A nanobody against the Companilactobacillus death-on-curing protein

The starting design is a nanobody whose three binding loops lie across a largely helical face of the Companilactobacillus death-on-curing protein. All structures and binding effects described here come from computation, not experiment.

Target sequence: MKNMENKLEKLTYDQIVAIHLAINDSEEITFSEKRLQSNVEFLNQFDNLNVYLTHLFCTIICDDIFAKDNIQTAIVAMDFFLRRNGYCLDLANKEEHKTIMDLVKTIQDSRELKKTELNYIQSRLADCVHPYSD

Starting nanobody: QVQLVESGGGSAQPGGSLRLSCAVSGSLGFGISMGWFRQAPGKQRELVARIFTGVGLTNYADSVKGRFTISRDNGWNTVYLQSNSLKPEDSAVYYCNVADIDTPGGSLEQYWGQGTQVTVSS

Structure prediction before any mutation:
Amino acid sequence: MKNMENKLEKLTYDQIVAIHLAINDSEEITFSEKRLQSNVEFLNQFDNLNVYLTHLFCTIICDDIFAKDNIQTAIVAMDFFLRRNGYCLDLANKEEHKTIMDLVKTIQDSRELKKTELNYIQSRLADCVHPYSD
Amino acid sequence: QVQLVESGGGSAQPGGSLRLSCAVSGSLGFGISMGWFRQAPGKQRELVARIFTGVGLTNYADSVKGRFTISRDNGWNTVYLQSNSLKPEDSAVYYCNVADIDTPGGSLEQYWGQGTQVTVSS
């Protein structure tokens, strides 16, 4: 059985839009299609699960791709990505929920994320990632 | 072929409680959320409560916060709405909803129940 980390099921442009639509109900969504397309292309370079996850989380939040609900979209997108690759998040766990929300604040407070900040975010996210149990 | 069957609707007095249940059957791909919407006569259907599967993140309409609680079973086959401190304004048909994303294409798929009536008498 091949290592799951060697072949990531990455998110498509359409999947990220669909996640946001599921969050926004029947409201018309407003977003920069060009910016989202660029971010998806940027993310496609990463083949390590934790690296991809970190950049997925940060780009949706930092770039304000959607007019609203970027935080929720980023969190649900992370979970969708993880579940496709054999992992999951569990925000019913209060400590992991707080960890994720503290990271959101770190990302929002930064004008530009340096490598040390990205490594910190990646490490903290990894603590919240669990094997997908039946 | 996803089917949703609501139960638990009915009549209540103001201040009373009802527990709505939605049994989900059939093959679901990667489910994103399960939830409840409602529609009163002459009004548009509105979100009541939603839970995102996997992560457990919840959304509530402002009008029900603190009074209604959404939950699901461990197998993700049933979603519940515990509706406390009911008001006449809560009278509506309540619809169960499941949102699913088609993984090959990325299309959002939504499934709806037939609805269950909740009536809060004055």

Numbering runs sequentially along each chain, not by an antibody scheme. In CDR1, Phe30 and Ile32 rest against the target's Phe80, and the Gly31 backbone hydrogen-bonds to its Arg83. In CDR2, Arg50 bonds to the target's Ile23 backbone, Phe52 covers its Ile23 and Val76, and Val55 meets its Asp79, Leu89 and Leu91. In CDR3, Ile101 touches the target's Ala18, Ile19 and Phe80, and Leu108 its Leu21 and Ala22. Each round changes the working design, the best one so far.

1. Is predicted binding enhanced by Ile32Val + Arg50Phe? No, it is greatly diminished. The shorter Val32 loses the target's Val76 and Phe80. Phe50 touches the target's Ile23 but cannot hydrogen-bond to its backbone as arginine does. A new salt bridge from the binder's Asp102 to the target's Arg84 evidently cannot compensate, and the starting design stays.

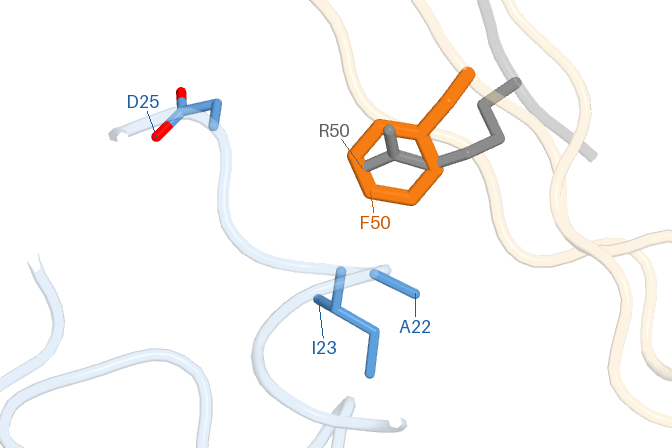
Arg50Phe near the target's Ala22, Ile23 and Asp25, with the old side chain gray, the new one orange and target residues blue. Throughout, dashed lines are the polar contacts of just the one model drawn; the description keeps to bonds found in a majority of the models.

2. What does Phe52Ser + Gly106Leu + Ser107Ile do to the modelled interaction? It loosens it severely, and no reliable placement emerges. New contacts therefore cannot be read. Losing the ring that covers the target's Ile23 and Val76 is a plausible cause, since the original residues at 106 and 107 make little contact.

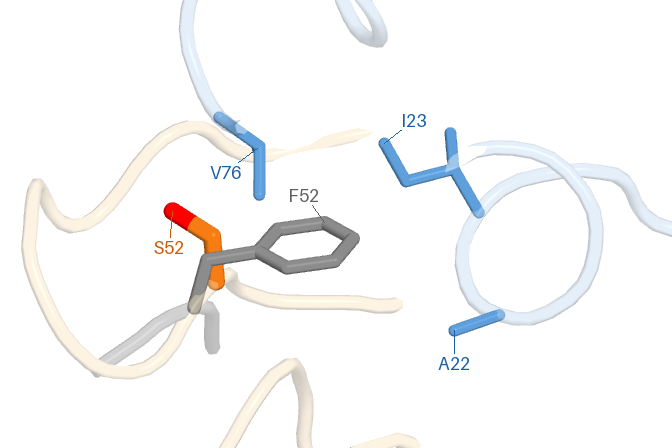
Phe52Ser with the target's Ala22, Ile23 and Val76.

3. Is Val55Ile + Ile101Leu predicted to outperform the working design? No, it underperforms. Ile55 keeps valine's partners and adds a backbone hydrogen bond with the target's Leu91. Leu101, branched farther from its backbone than isoleucine, retains the target's Ile19 and Phe80 but loses Ala18, which may outweigh that gain.

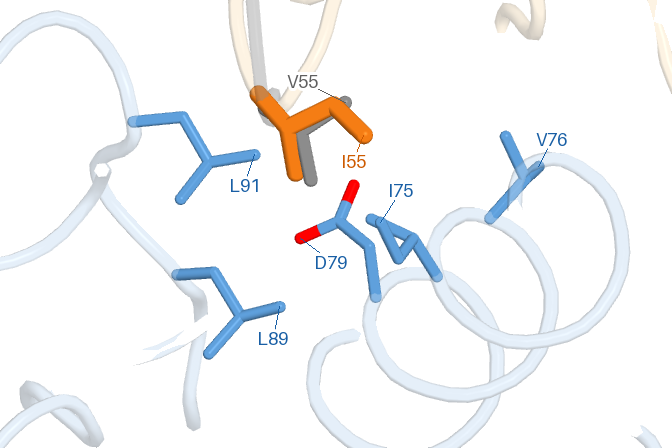
Val55Ile among the target's Ile75, Val76, Asp79, Leu89 and Leu91.

4. Is there a predicted binding penalty from Gly29Phe + Phe30Ile + Ile101Leu? Yes, there is a penalty. Phe29 finds no lasting partner, while Ile30 keeps the target's Phe80 and Arg83 and adds a backbone bond to the latter. Leu101 again gives up the target's Ala18, this time touching Gln15, which hints that isoleucine's shape fits better.

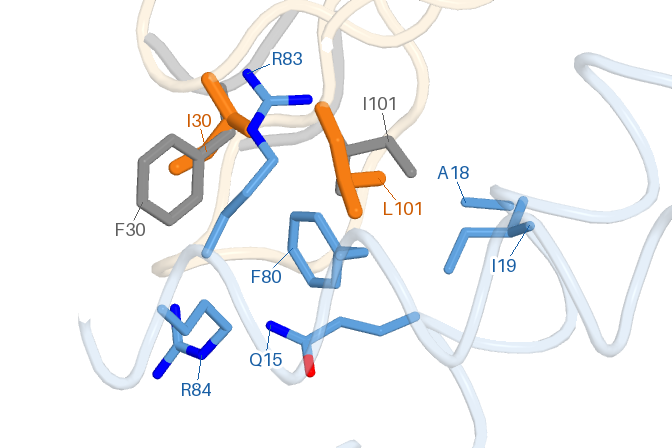
Ile101Leu and Phe30Ile with the target's Gln15, Ala18, Ile19, Phe80, Arg83 and Arg84.

5. What is Ala99Lys + Thr103Val expected to do to binding? It enhances binding, and both changes enter the working design. Where alanine only grazes the target's Ala22, Lys99 lies against it and forms a salt bridge with Asp25. Val103 trades a backbone bond to the target's Gln15 for nonpolar contact with Phe80. Either change could be responsible.

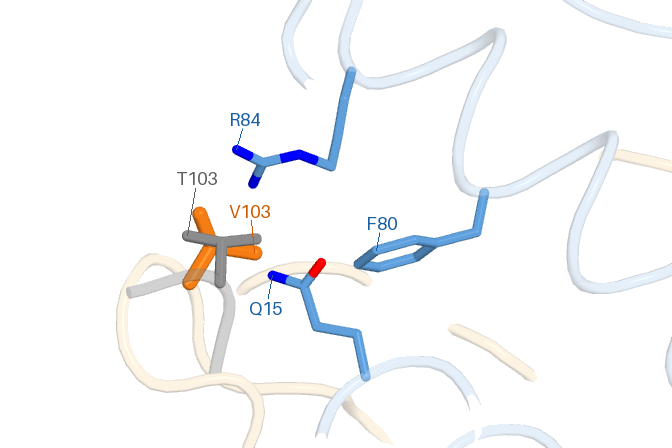
Thr103Val beside the target's Gln15, Phe80 and Arg84.

6. How is predicted binding affected by Arg50Phe + Pro104Val? Very negatively. In the working design, Arg50 both bonds to the target's Ile23 backbone and pairs with its Asp25. The uncharged Phe50 can do neither. Position 104 gives up only a faint contact with the target's Gln15, so the missing arginine is the likelier cause.

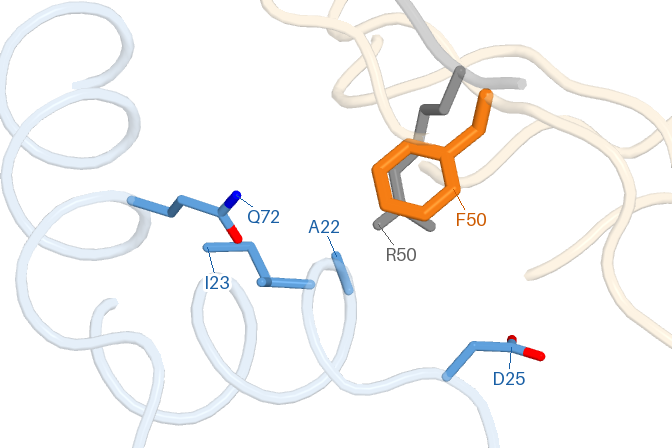
Arg50Phe with the target's Ala22, Ile23, Asp25 and Gln72.

7. Does Phe52Tyr + Leu108Tyr enhance modelled binding? No, it diminishes it sharply. Tyr52 still covers the target's Ile23 and Val76, though its hydroxyl may suit these nonpolar surroundings poorly. The bulkier Tyr108 keeps the target's Leu21 but loses Ala22. Elsewhere, the binder's Gly31 and Asn59 lose their hydrogen bonds to Arg83 and Gln72, respectively.

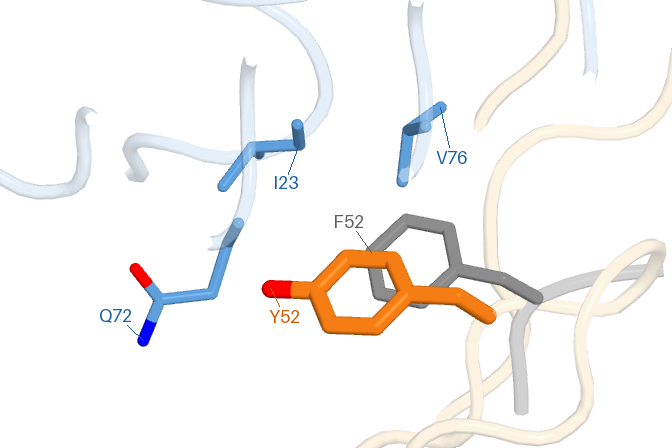
Phe52Tyr near the target's Ile23, Gln72 and Val76.

8. What does Phe52Tyr + Gly54Asp do to the predicted interaction? It loosens it greatly. Asp54 turns a marginal position into one that salt-bridges the target's Arg83 and hydrogen-bonds to Tyr132, and Tyr52 keeps phenylalanine's partners. These contacts do not explain the decline. Tyr52 is suspect because it recurs from round 7, as does the lost bond from the binder's Asn59 to Gln72.

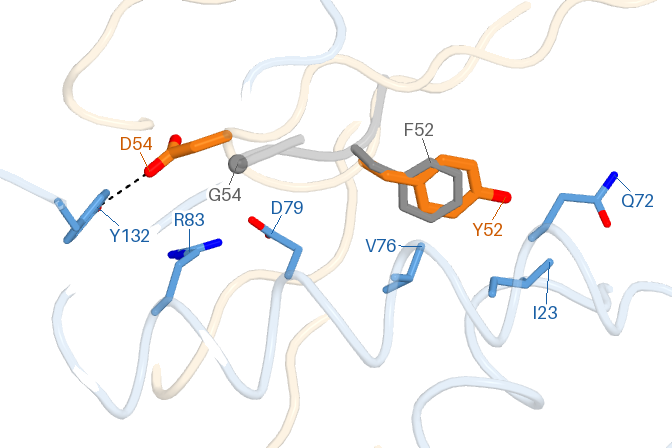
Gly54Asp and Phe52Tyr with the target's Ile23, Gln72, Val76, Asp79, Arg83 and Tyr132.

9. Is Asn59Tyr + Ile101Leu expected to outperform the working design? No, it falls short. Tyr59 drops asparagine's hydrogen bond to the target's Gln72 and gains nothing steady. Leu101 once more misses the target's Ala18, a consistent pattern, although this change is never tested alone.

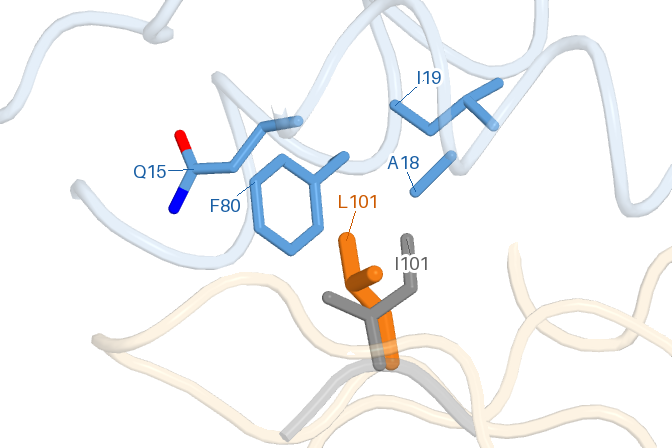
Ile101Leu with the target's Gln15, Ala18, Ile19 and Phe80.

10. Does Gly31Ile + Pro104His carry a predicted binding penalty? It carries none, and no bonus either, so the working design stands. Position 31 bonds to the target's Arg83 through its backbone, which isoleucine can do as well as glycine. His104 loses only proline's glancing contact with the target's Gln15.

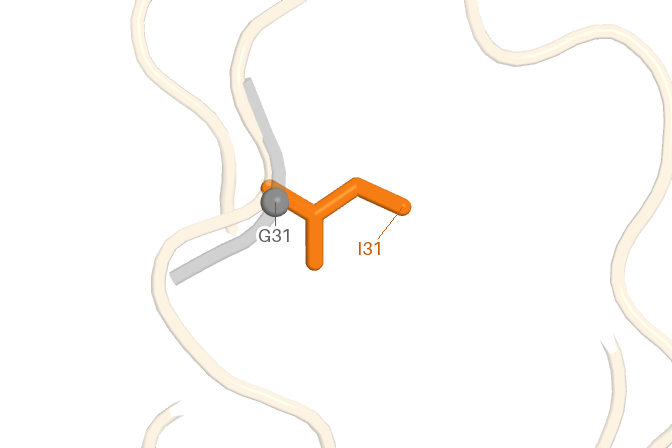
Gly31Ile, with no target residue close enough to be drawn.

11. What does Leu57Phe + Lys99Asp do to computed binding? It impairs it badly. Phe57 extends its contact from the target's Gln72 to Ile75 and Leu91. Asp99, however, loses the salt bridge and puts negative charge near the target's Asp25, where repulsion is likely. The neighboring bond from the binder's Arg50 to the Ile23 backbone also disappears.

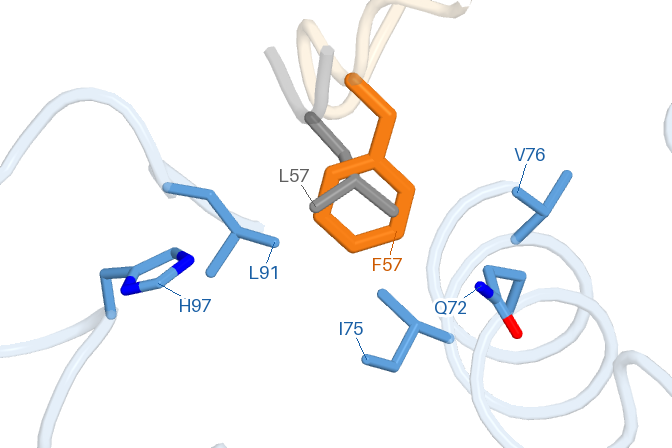
Leu57Phe among the target's Gln72, Ile75, Val76, Leu91 and His97.

12. How does Leu28Lys + Gly31Gln + Gly54Asn affect predicted binding? Positively, and the working design takes all three. Lys28, like leucine, has no steady partner, and Gln31 preserves the backbone bond to the target's Arg83. Asn54 settles against the target's Arg83 and Tyr132, which makes it the likeliest contributor, though the binder's Pro104 also gains a backbone bond to Gln15.

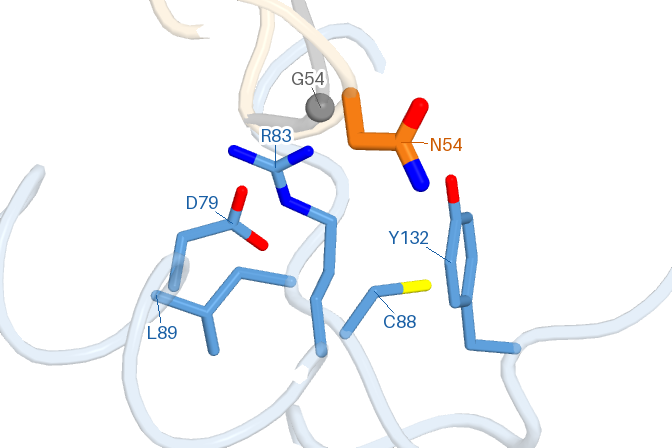
Gly54Asn near the target's Asp79, Arg83, Cys88, Leu89 and Tyr132.

13. Is predicted binding enhanced by Arg50His + Asn54Phe + Pro104Arg + Gln110Gly? No, it falls steeply, and the nanobody shifts position. The shorter His50 loses the target's Ile23 and Asp25, and Phe54 leaves Arg83 and Tyr132 for Leu91. Arg104 forfeits the bond to the target's Gln15, while Gly110 gives up little. The shift obscures the cause, but the loss of Arg50 fits earlier rounds.

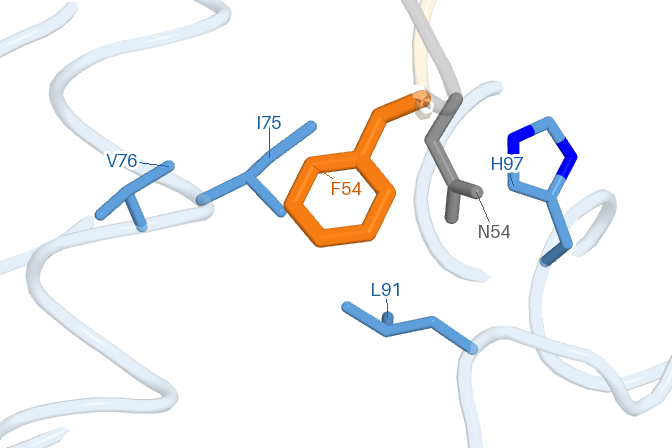
Asn54Phe with the target's Ile75, Val76, Leu91 and His97, the old binder laid onto the new pose.

14. What does Gly29Leu + Phe30Asn + Thr53Val + Leu57Ile do to the modelled interaction? It tightens it, and all four are carried forward. Unlike glycine, Leu29 nestles against the target's Arg83, Arg84 and Tyr132, with backbone bonds to Arg83 and Tyr132. Asn30 exchanges the ring's contacts for a hydrogen bond to the target's Arg84. Val53 stays marginal, and Ile57 keeps the target's Gln72 while swapping Leu91 for Ile75. The binder's Lys28 and Asn54 also gain backbone bonds, to Arg83 and Leu91 respectively. The new CDR1 contacts probably help, but no change is isolated.

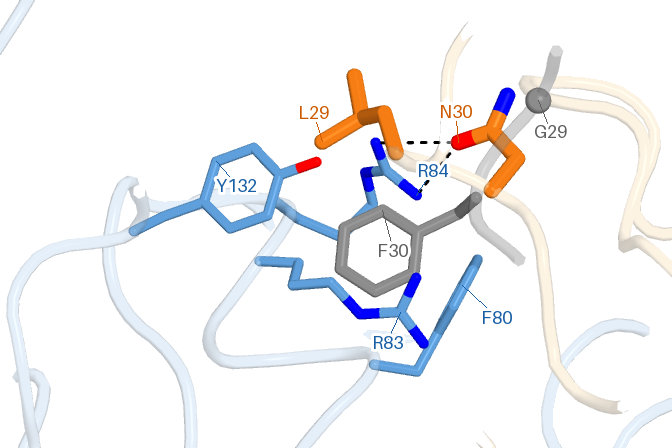
Gly29Leu and Phe30Asn with the target's Phe80, Arg83, Arg84 and Tyr132, the old binder laid onto the new pose.

15. Is Leu29Met + Val103Ala predicted to outperform the working design? No, they perform alike, and neither change is kept. Met29 retains only the backbone bond to the target's Arg83. Ala103 replaces valine's now faint contacts with a backbone bond to the target's Gln15. The effects may cancel, or leucine's extra contacts may matter less than they appear to.

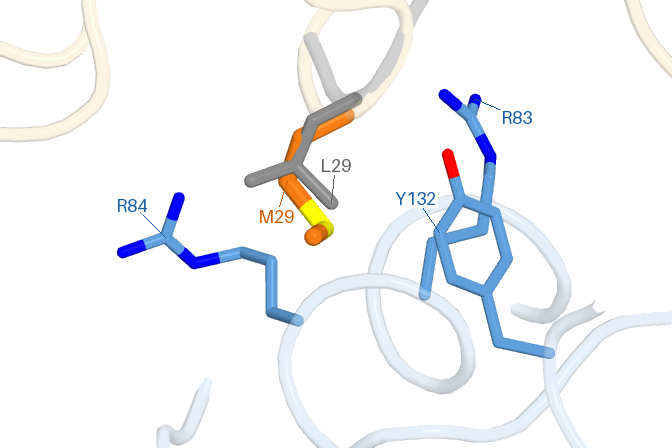
Leu29Met beside the target's Arg83, Arg84 and Tyr132.

16. Is a binding penalty expected from Ile32Val + Leu108Ile? Yes, a penalty is expected. Val32 still touches the target's Val76 and Phe80, and Ile108 still touches its Ala18, Leu21 and Ala22. The unchanged partners leave the result unexplained, although the binder's Leu29 loses Arg84 and its Val55 loses Leu91, suggesting a subtly poorer fit.

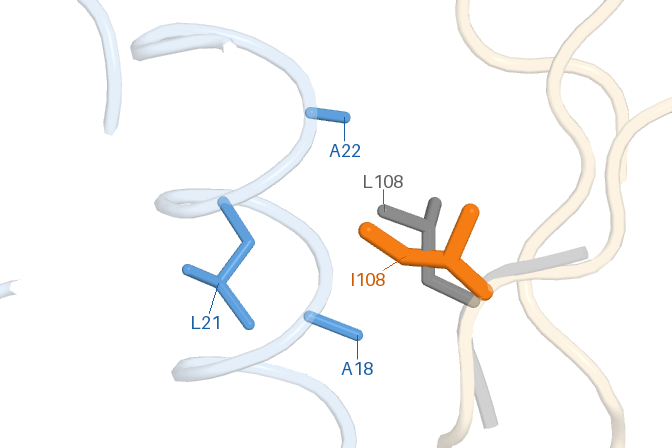
Leu108Ile against the target's Ala18, Leu21 and Ala22.

17. What does Ile32Leu + Ile101Thr do to predicted binding? It impairs it heavily. Leu32 loses the target's Phe80 and only brushes Val76. The smaller, polar Thr101 keeps the target's Phe80 but gives up Ala18 and Ile19. The binder's Lys28 and Leu29 also lose contacts with Arg83, so the isoleucines may help seat the surrounding loops.

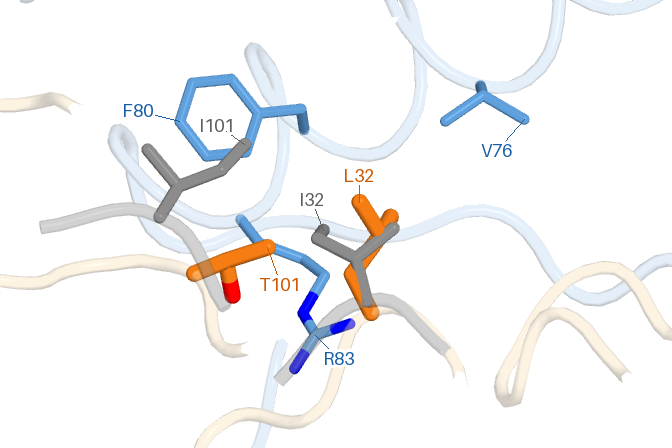
Ile101Thr and Ile32Leu with the target's Val76, Phe80 and Arg83, the old binder laid onto the new pose.

The best design overall comes from round 14 and also carries the changes of rounds 5 and 12. It is predicted to bind far better than the start, with a confidently modelled interface.

Final nanobody: QVQLVESGGGSAQPGGSLRLSCAVSGSKLNQISMGWFRQAPGKQRELVARIFVNVGITNYADSVKGRFTISRDNGWNTVYLQSNSLKPEDSAVYYCNVKDIDVPGGSLEQYWGQGTQVTVSS

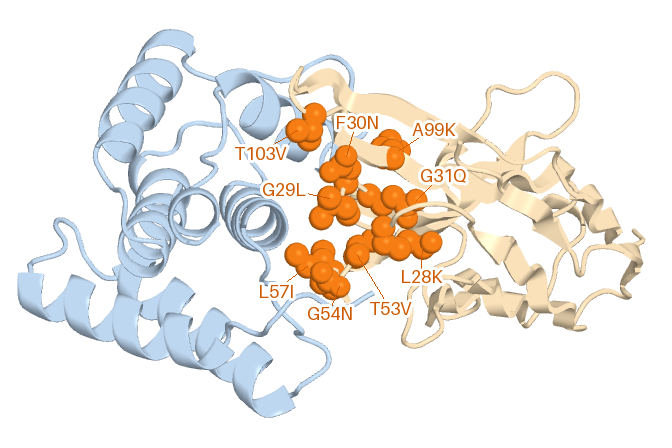
The final complex, with the target pale blue, the binder pale orange and side chains that differ from the start as orange spheres.

The predictions favor closely fitting nonpolar side chains over the target's helices: Ile32 and Ile101 around its Phe80, Phe52 over its Ile23 and Val76, and Leu108 along its Ala18, Leu21 and Ala22. The binder's Val55 and Ile57 extend this cover toward Ile75 and Leu91.

At the edges, the predictions favor long, positively charged side chains at binder positions 50 and 99, facing the target's Asp25. They also favor a CDR1 backbone that bonds to its Arg83, Asn30 reaching its Arg84, and Asn54 meeting its Asp79 and Leu91. Binder positions 31, 103 and 104 appear more tolerant.

Although every change is tested alongside others, the predictions argue against removing Arg50, making position 99 acidic, putting serine or tyrosine at 52, or reshaping the side chains at 32, 101 and 108, even conservatively.